Designing a minibinder against an IS200/IS605 family transposase

How can a small helical protein cover a surface that mixes aromatic and aliphatic side chains with polar loops and strand backbone? Burying nonpolar groups pays, but any polar group stripped of water needs a new partner. That is the problem posed by this site on an IS200/IS605 family transposase from a Bacteroidota bacterium.

Target sequence: MSNTYSQLYTHYVFAVQNRLSLINANWKAQLYKYMNGIIEQQGHKPFAINGIPDHVHVLVSMNPKQAPSDLLYHLKRSSSLWINQNKLVAGKFSWQEGFGAFSYGKSQIPYIVKYIENQEIHHKKQSFNEEYLEFLKLYEIEYDERYVLKPIL

Starting binder, 68 residues: SERTERGLRAARRGLRGMPSPEAARQLYEAVEDLFRNGRVPNLDEIPISPGDRAIFFAALLQAILAAR

This is the structural model for those sequences.
Amino acid sequence: MSNTYSQLYTHYVFAVQNRLSLINANWKAQLYKYMNGIIEQQGHKPFAINGIPDHVHVLVSMNPKQAPSDLLYHLKRSSSLWINQNKLVAGKFSWQEGFGAFSYGKSQIPYIVKYIENQEIHHKKQSFNEEYLEFLKLYEIEYDERYVLKPIL
Amino acid sequence: SERTERGLRAARRGLRGMPSPEAARQLYEAVEDLFRNGRVPNLDEIPISPGDRAIFFAALLQAILAAR
């Protein structure tokens, strides 16, 4: 049995190859359910999966027996095969090489879940600055709109 | 403050994953300016992809939480 006292919470981010917006709203829920199954089969506990058409966020409580790169290899390989076998996109679906990984303590998990579940806010075509300001609003970071700046306390 | 320095250390760690060292430096400077001065610089001048923006926002979130 895995060590039940392990507190290895990791947020992964990975994107569709060439940043193509291929993940369709019509089947993304099926993809996320499939990914949950892969994560559980590898011995980990999924907390949240969500994304927009060109990338996915995954929050996992990691079994320490498996490295992040090994989990992501299985996750990417199995999900791309599933997408292609089911012909969910025109042509070939592939994930971009690489991933982001960010670790957190247990008390921080509700904030990460909130961020992941609100990915549709970042769905819009908007500038990087617009996305940044919406992020600050979501996490209630104070700034002065007249000057666009405020000291963080 | 100790909270600010904790947050900035977390941001530096999180931004190591950026494909471009120049983009990582510019984004770190933006986070530093936010944390120290409350300033929101024009990020549109920093050349990163939409997918790499997701890495930045994950690093920023980690930094904000570390600073609390």

All structures here are computed, and so is every verdict on whether binding strengthens, weakens or holds; nothing is measured. Each step alters the incumbent, the best design so far.

Step 1. Q: What does p.Leu65Arg do in the binder's third helix? A: Predicted affinity falls. Leu65 rests against the target's Tyr104, Gln108 and Tyr111, whereas the arginine variant cannot be placed reliably. A long, charged side chain probably suits this partly aromatic patch less well than a compact nonpolar one.

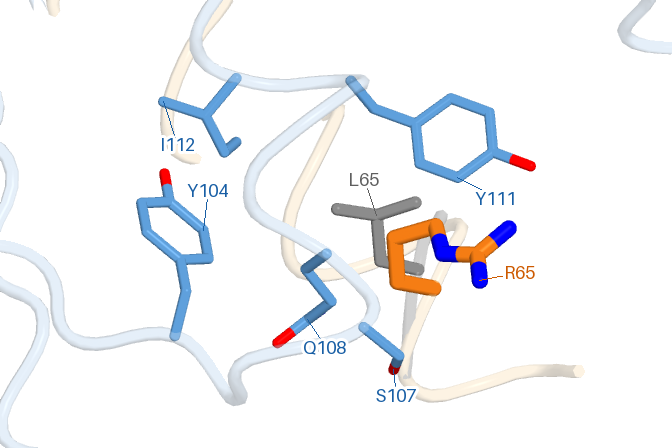
p.Leu65Arg near target Tyr104, Gln108 and Tyr111, with the old side chain gray, the new one orange and target residues blue. These views use one predicted model apiece and draw its polar contacts as dashes; some don't hold up in repeat predictions, and the text doesn't count them.

Step 2. Q: How does p.Leu34Tyr/p.Asn42Asp fare? A: The pair is computed to be strongly unfavorable. Leu34, in helix 2, lies against target Leu136, and the loop residue Asn42 only grazes target Asn129. The variant has no dependable binding mode, and this step cannot separate the added bulk from the added charge.

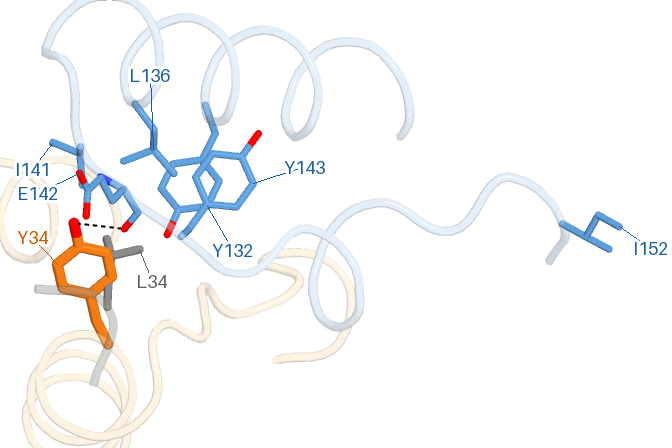
p.Leu34Tyr with target Tyr132, Leu136, Ile141 and Tyr143.

Step 3. Q: What follows from p.Ala58Glu/p.Leu65Lys in helix 3? A: Predicted affinity falls steeply. Ala58 sits against target Phe102, its backbone hydrogen-bonded to Tyr104, and Leu65 covers the patch from step 1. No convincing complex emerges. Two charges on a nonpolar binding face may be costly to bury, though their shares are unknown.

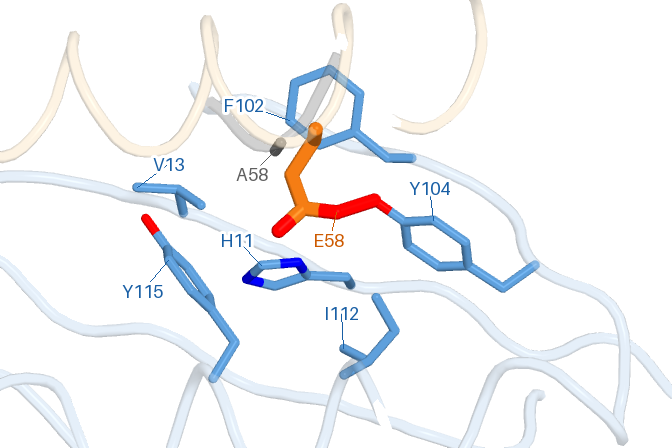
p.Ala58Glu with target His11, Val13, Phe102 and Tyr104.

Step 4. Q: What about p.Leu43Phe, in the loop before helix 3? A: Predicted affinity is essentially unchanged. Like leucine, phenylalanine contacts target Phe128 and Tyr132 and keeps a backbone hydrogen bond to Asn129; it also leans on Asn129. Binder Asn42 and Asp44 gain bonds to that residue, but Asp44 loses its bonds to the target backbone, perhaps an even trade. Leucine stays.

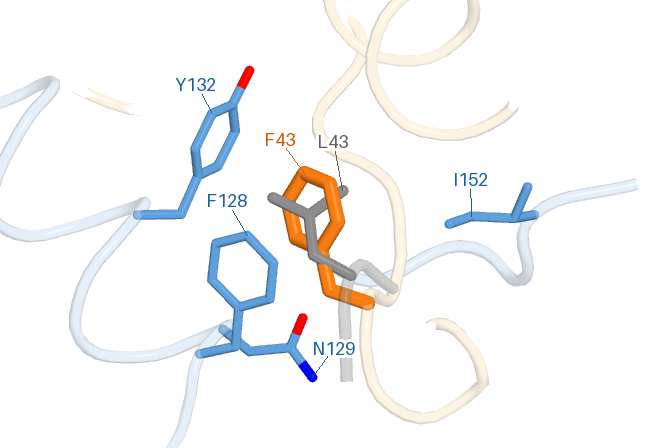
p.Leu43Phe with target Phe128, Asn129 and Tyr132.

Step 5. Q: What is the effect of p.Phe57Leu in helix 3? A: It is computed to be neutral. Phe57 touches target Tyr115, Phe128, Glu131, Tyr132 and Phe135; leucine reaches only Glu131 and Phe135, while binder Asn42 gains a hydrogen bond to Asn129. A smaller nonpolar group apparently suffices, but the incumbent stands.

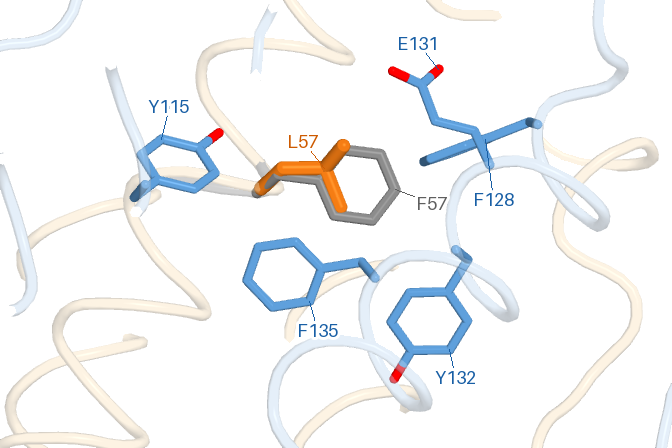
p.Phe57Leu with target Tyr115, Phe128, Glu131, Tyr132 and Phe135.

Step 6. Q: How does the loop substitution p.Val40Leu compare? A: Predicted affinity holds about level. Leucine retains valine's contacts with target Tyr132, Tyr143 and Val148 but loses Leu133 and Leu136, and binder Ile64 leaves Phe135. The extra carbon buys no new partner, and valine remains.

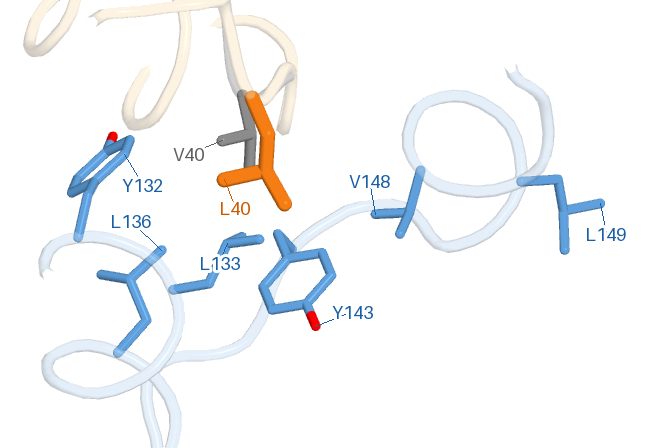
p.Val40Leu with target Tyr132, Leu133, Leu136, Tyr143 and Val148.

Step 7. Q: What does p.Asn42Asp do alone? A: Predicted affinity rises. Where asparagine merely brushes target Asn129, aspartate hydrogen-bonds to it, plausibly because a carboxylate is a good acceptor for an amide. Binder Asp44 also gains bonds to Asn129, and Val40 forms a backbone pairing with target Tyr147. This becomes the incumbent, and casts suspicion on Tyr34 in step 2.

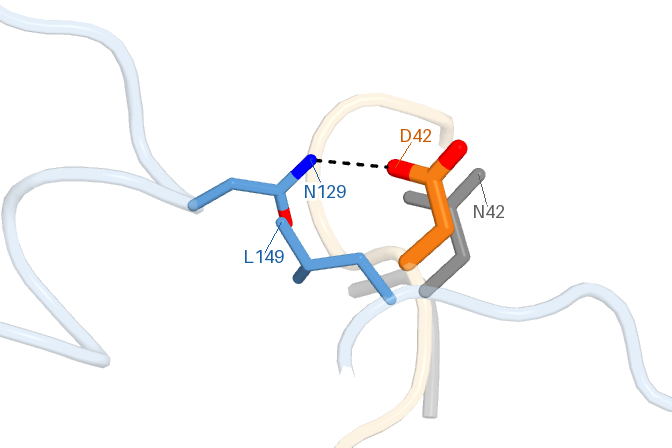
p.Asn42Asp with target Asn129 and Leu149.

Step 8. Q: What happens with p.Arg68Tyr at the binder's C-terminus? A: The computed effect is negligible. Arg68 lies on target Tyr111 and hydrogen-bonds to it, while tyrosine finds no lasting partner. A contact at a flexible chain end may be worth little. Arginine is retained.

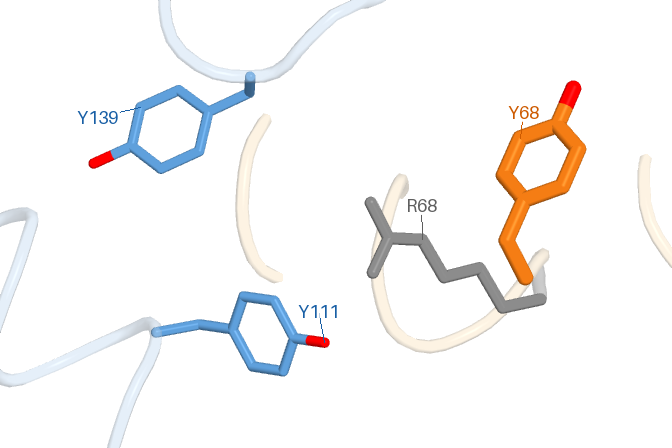
p.Arg68Tyr with target Tyr111 and Tyr139.

Step 9. Q: Where does p.Arg53Trp, early in helix 3, lead? A: It is computed to be unfavorable. Arg53 rests on target Phe128, hydrogen-bonds to the Gln126 backbone and forms a salt bridge with Glu131. Tryptophan lies against Ser127, Phe128 and Glu131 but makes neither polar link, suggesting that packing alone cannot replace them.

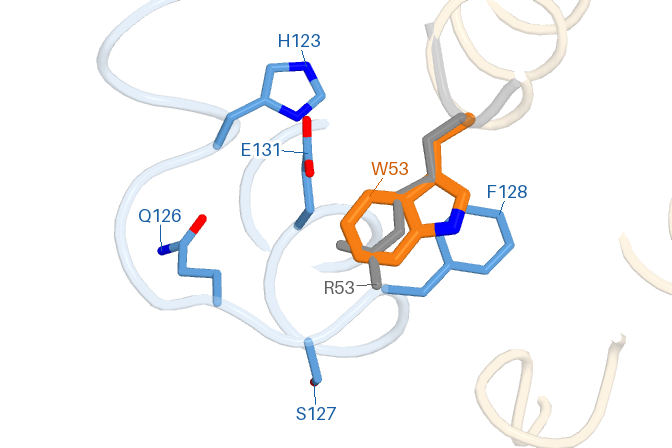
p.Arg53Trp with target Gln126, Ser127, Phe128 and Glu131.

Step 10. Q: And p.Gln62Asn, further along helix 3? A: This substitution is computed to be favorable. Both amides sit against target Phe102 and Tyr104, but asparagine lacks glutamine's hydrogen bond to the Ser103 backbone in this model. The contacts do not explain the gain; a shorter side chain may simply fit the strand better. Asn62 joins Asp42 in the incumbent.

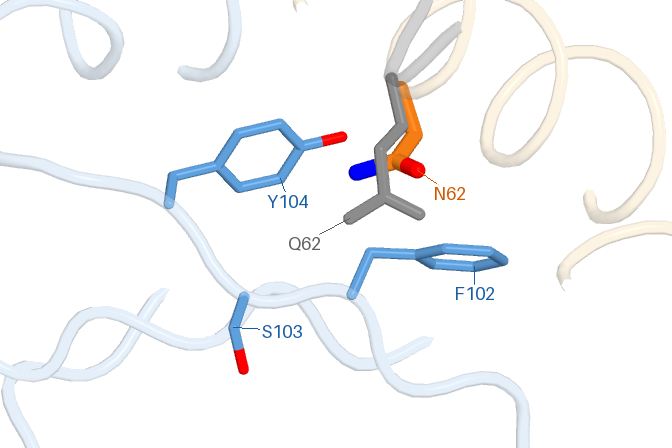
p.Gln62Asn with target Phe102, Ser103 and Tyr104.

Step 11. Q: What comes of p.Val40Thr/p.Phe56Trp? A: Predicted affinity rises sharply, and the binder repositions. Val40 contacts target Tyr132, Leu133, Tyr143 and Val148 and pairs with the Tyr147 and Leu149 backbone; the more polar threonine only skims Tyr132. In helix 3, Trp56 keeps phenylalanine's partners, Phe128 and Tyr132.

Binder Leu27 leaves target Phe128, and binder Leu34 leaves Leu136 and Ile141. In exchange, binder Gly14 and Gly17 form backbone hydrogen bonds with target Ala101 and Phe99, and binder Leu15 settles on Phe102. This new grip around the end of helix 1 may explain the gain, but neither substitution can be credited separately. Both are carried forward.

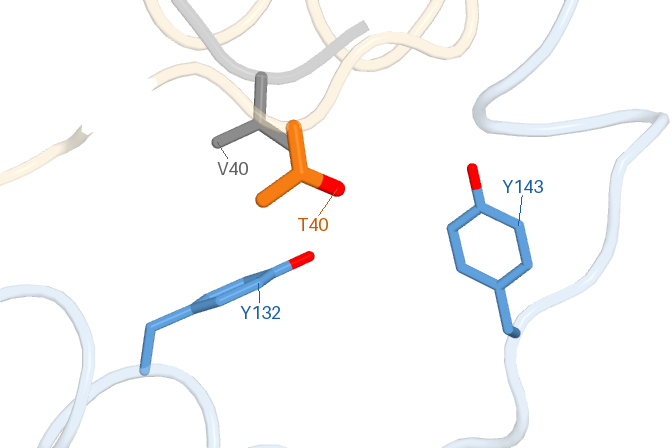
p.Val40Thr with target Tyr132 and Tyr143, the old binder overlaid on the new pose.

Step 12. Q: How does the design respond to p.Pro41Gly/p.Leu61Phe? A: Predicted affinity falls a long way. The loop residue Pro41 hardly meets target Asn129, while Leu61, in helix 3, nestles among Ile112, Tyr115 and Phe135. The variant's placement is uncertain, so a looser loop, a crowded pocket or both could be responsible.

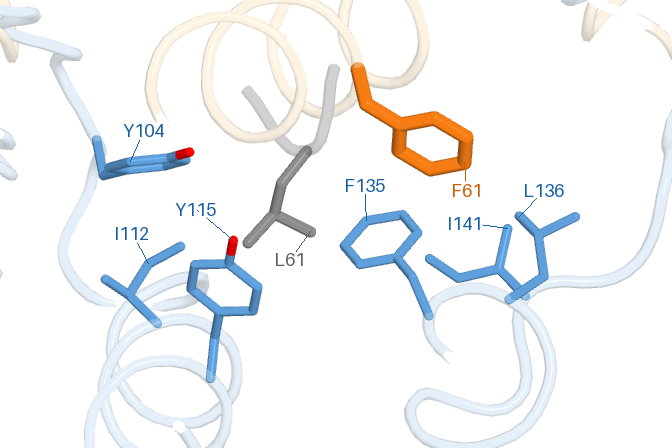
p.Leu61Phe overlaid on the earlier design's pose, with target Ile112, Tyr115 and Phe135.

Step 13. Q: What does p.Leu61Phe/p.Asn62Gln bring? A: It is computed to be very unfavorable. The binder shifts, and Phe61 keeps target Phe135 but trades Ile112 and Tyr115 for Leu136 and Tyr139. In the incumbent, Asn62 now hydrogen-bonds to both target Ser103 and Tyr104; glutamine keeps Ser103 and its Phe102 contact but loses Tyr104. The grip made by binder Gly14, Leu15 and Gly17 also disappears.

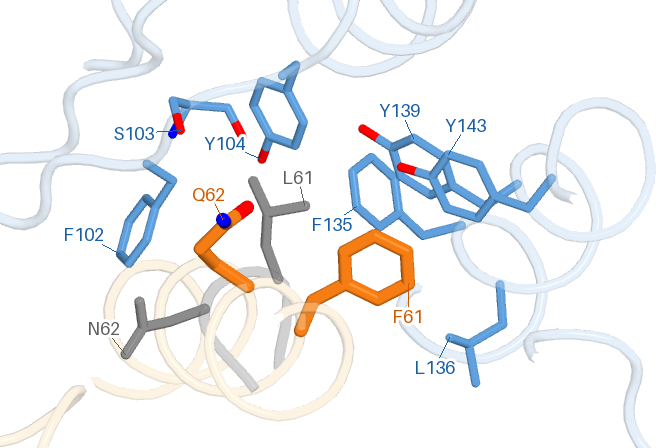
p.Leu61Phe/p.Asn62Gln with target Phe102, Tyr104, Phe135 and Tyr139, the old binder overlaid on the new pose.

Step 14. Q: What is the result of p.Pro19Ala/p.Asn62Gln? A: Predicted affinity falls. Binder Pro19, in the loop after helix 1, rests on target Glu97, where alanine makes no persistent contact. Gln62 still lies against Tyr104 but lacks asparagine's hydrogen bonds to it. The binder moves, regaining the earlier Leu27 and Leu34 contacts while losing the helix 1 grip. Either substitution could be the cause.

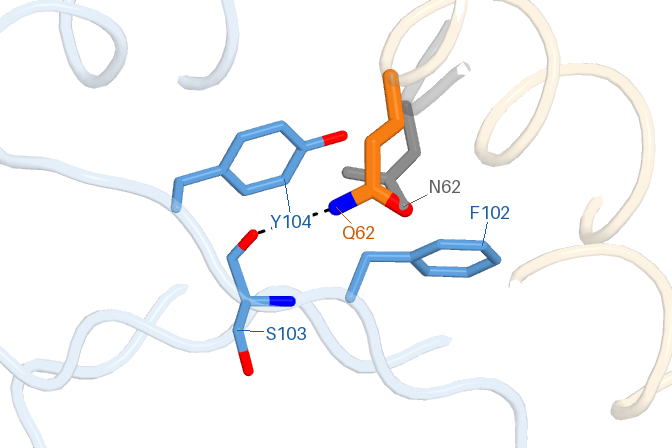
p.Asn62Gln with target Phe102, Ser103 and Tyr104.

Step 15. Q: How does p.Leu61Phe behave by itself? A: A large fall in affinity is predicted, and no trustworthy complex is found. The space leucine fills between target Ile112, Tyr115 and Phe135 seems ill-shaped for a larger, rigid ring. This substitution could by itself account for steps 12 and 13.

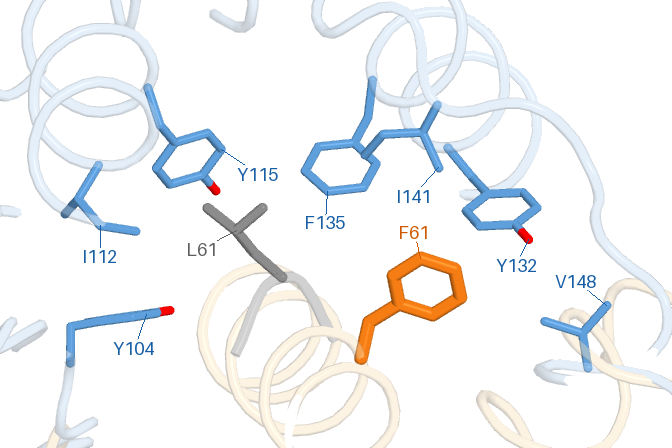
p.Leu61Phe overlaid on the earlier design's pose, with target Tyr104, Ile112, Tyr115 and Phe135.

Step 16. Q: What does p.Gly51Ala do near the start of helix 3? A: Predicted affinity scarcely moves. Glycine lies at the fringe of target Ala15, Arg19 and Gln96, and alanine's methyl group reaches Arg19. There appears to be room for it but little reward, so glycine stays.

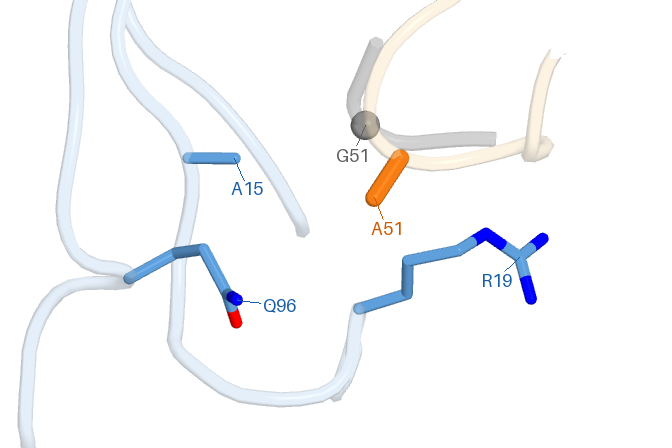
p.Gly51Ala with target Ala15, Arg19 and Gln96.

Step 17. Q: What does p.Pro41Gly do on its own? A: It is computed to be highly unfavorable. Only a marginal contact with target Asn129 is lost at this position, yet the binder shifts and its helix 1 grip vanishes, while Leu61 picks up target Tyr139. Proline probably holds the loop in a shape that flexible glycine cannot maintain.

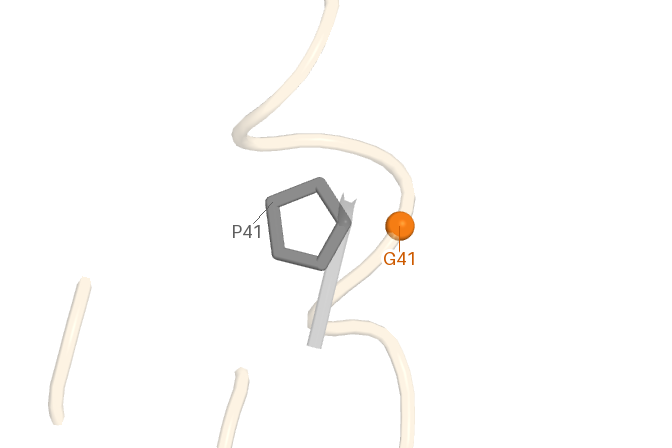
p.Pro41Gly, the old binder overlaid on the new pose, with no target residue near enough to draw.

The best design overall comes from step 11 and carries p.Val40Thr/p.Asn42Asp/p.Phe56Trp/p.Gln62Asn. Its interface is modelled with confidence, and its predicted affinity is far above that of the starting binder.

Final binder: SERTERGLRAARRGLRGMPSPEAARQLYEAVEDLFRNGRTPDLDEIPISPGDRAIWFAALLNAILAAR

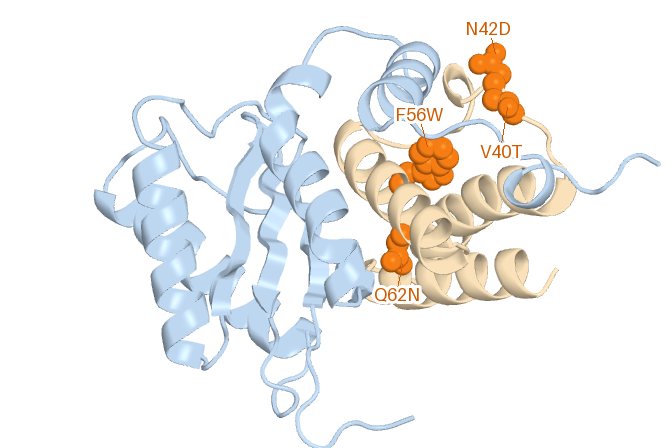
The whole final complex, with the target pale blue, the binder pale orange and side chains that differ from the start as orange spheres.

What does this target want from a binder? The predictions favor a largely nonpolar face on helix 3. Binder Trp56, Phe57 and Leu60 cover the target's Phe128, Tyr132 and Phe135, with leucine tolerated at 57 in the starting design. Leu61 fits beside target Ile112 and Tyr115, and Leu65 against Tyr104 and Tyr111.

Around this core, they favor matched polar groups: Asp42 for target Asn129, Arg53 for Glu131 and the Gln126 backbone, and the short amide of Asn62 for Ser103 and Tyr104. They also favor proline at 41, and the pose reached with Thr40 and Trp56 together, in which binder residues 14 to 17 engage target Phe99, Ala101 and Phe102.

The predictions argue against phenylalanine at 61, glycine at 41, tryptophan at 53 and arginine at 65. Tyr34, Glu58, Lys65 and Ala19 are also suspect, although each is tested only alongside another substitution.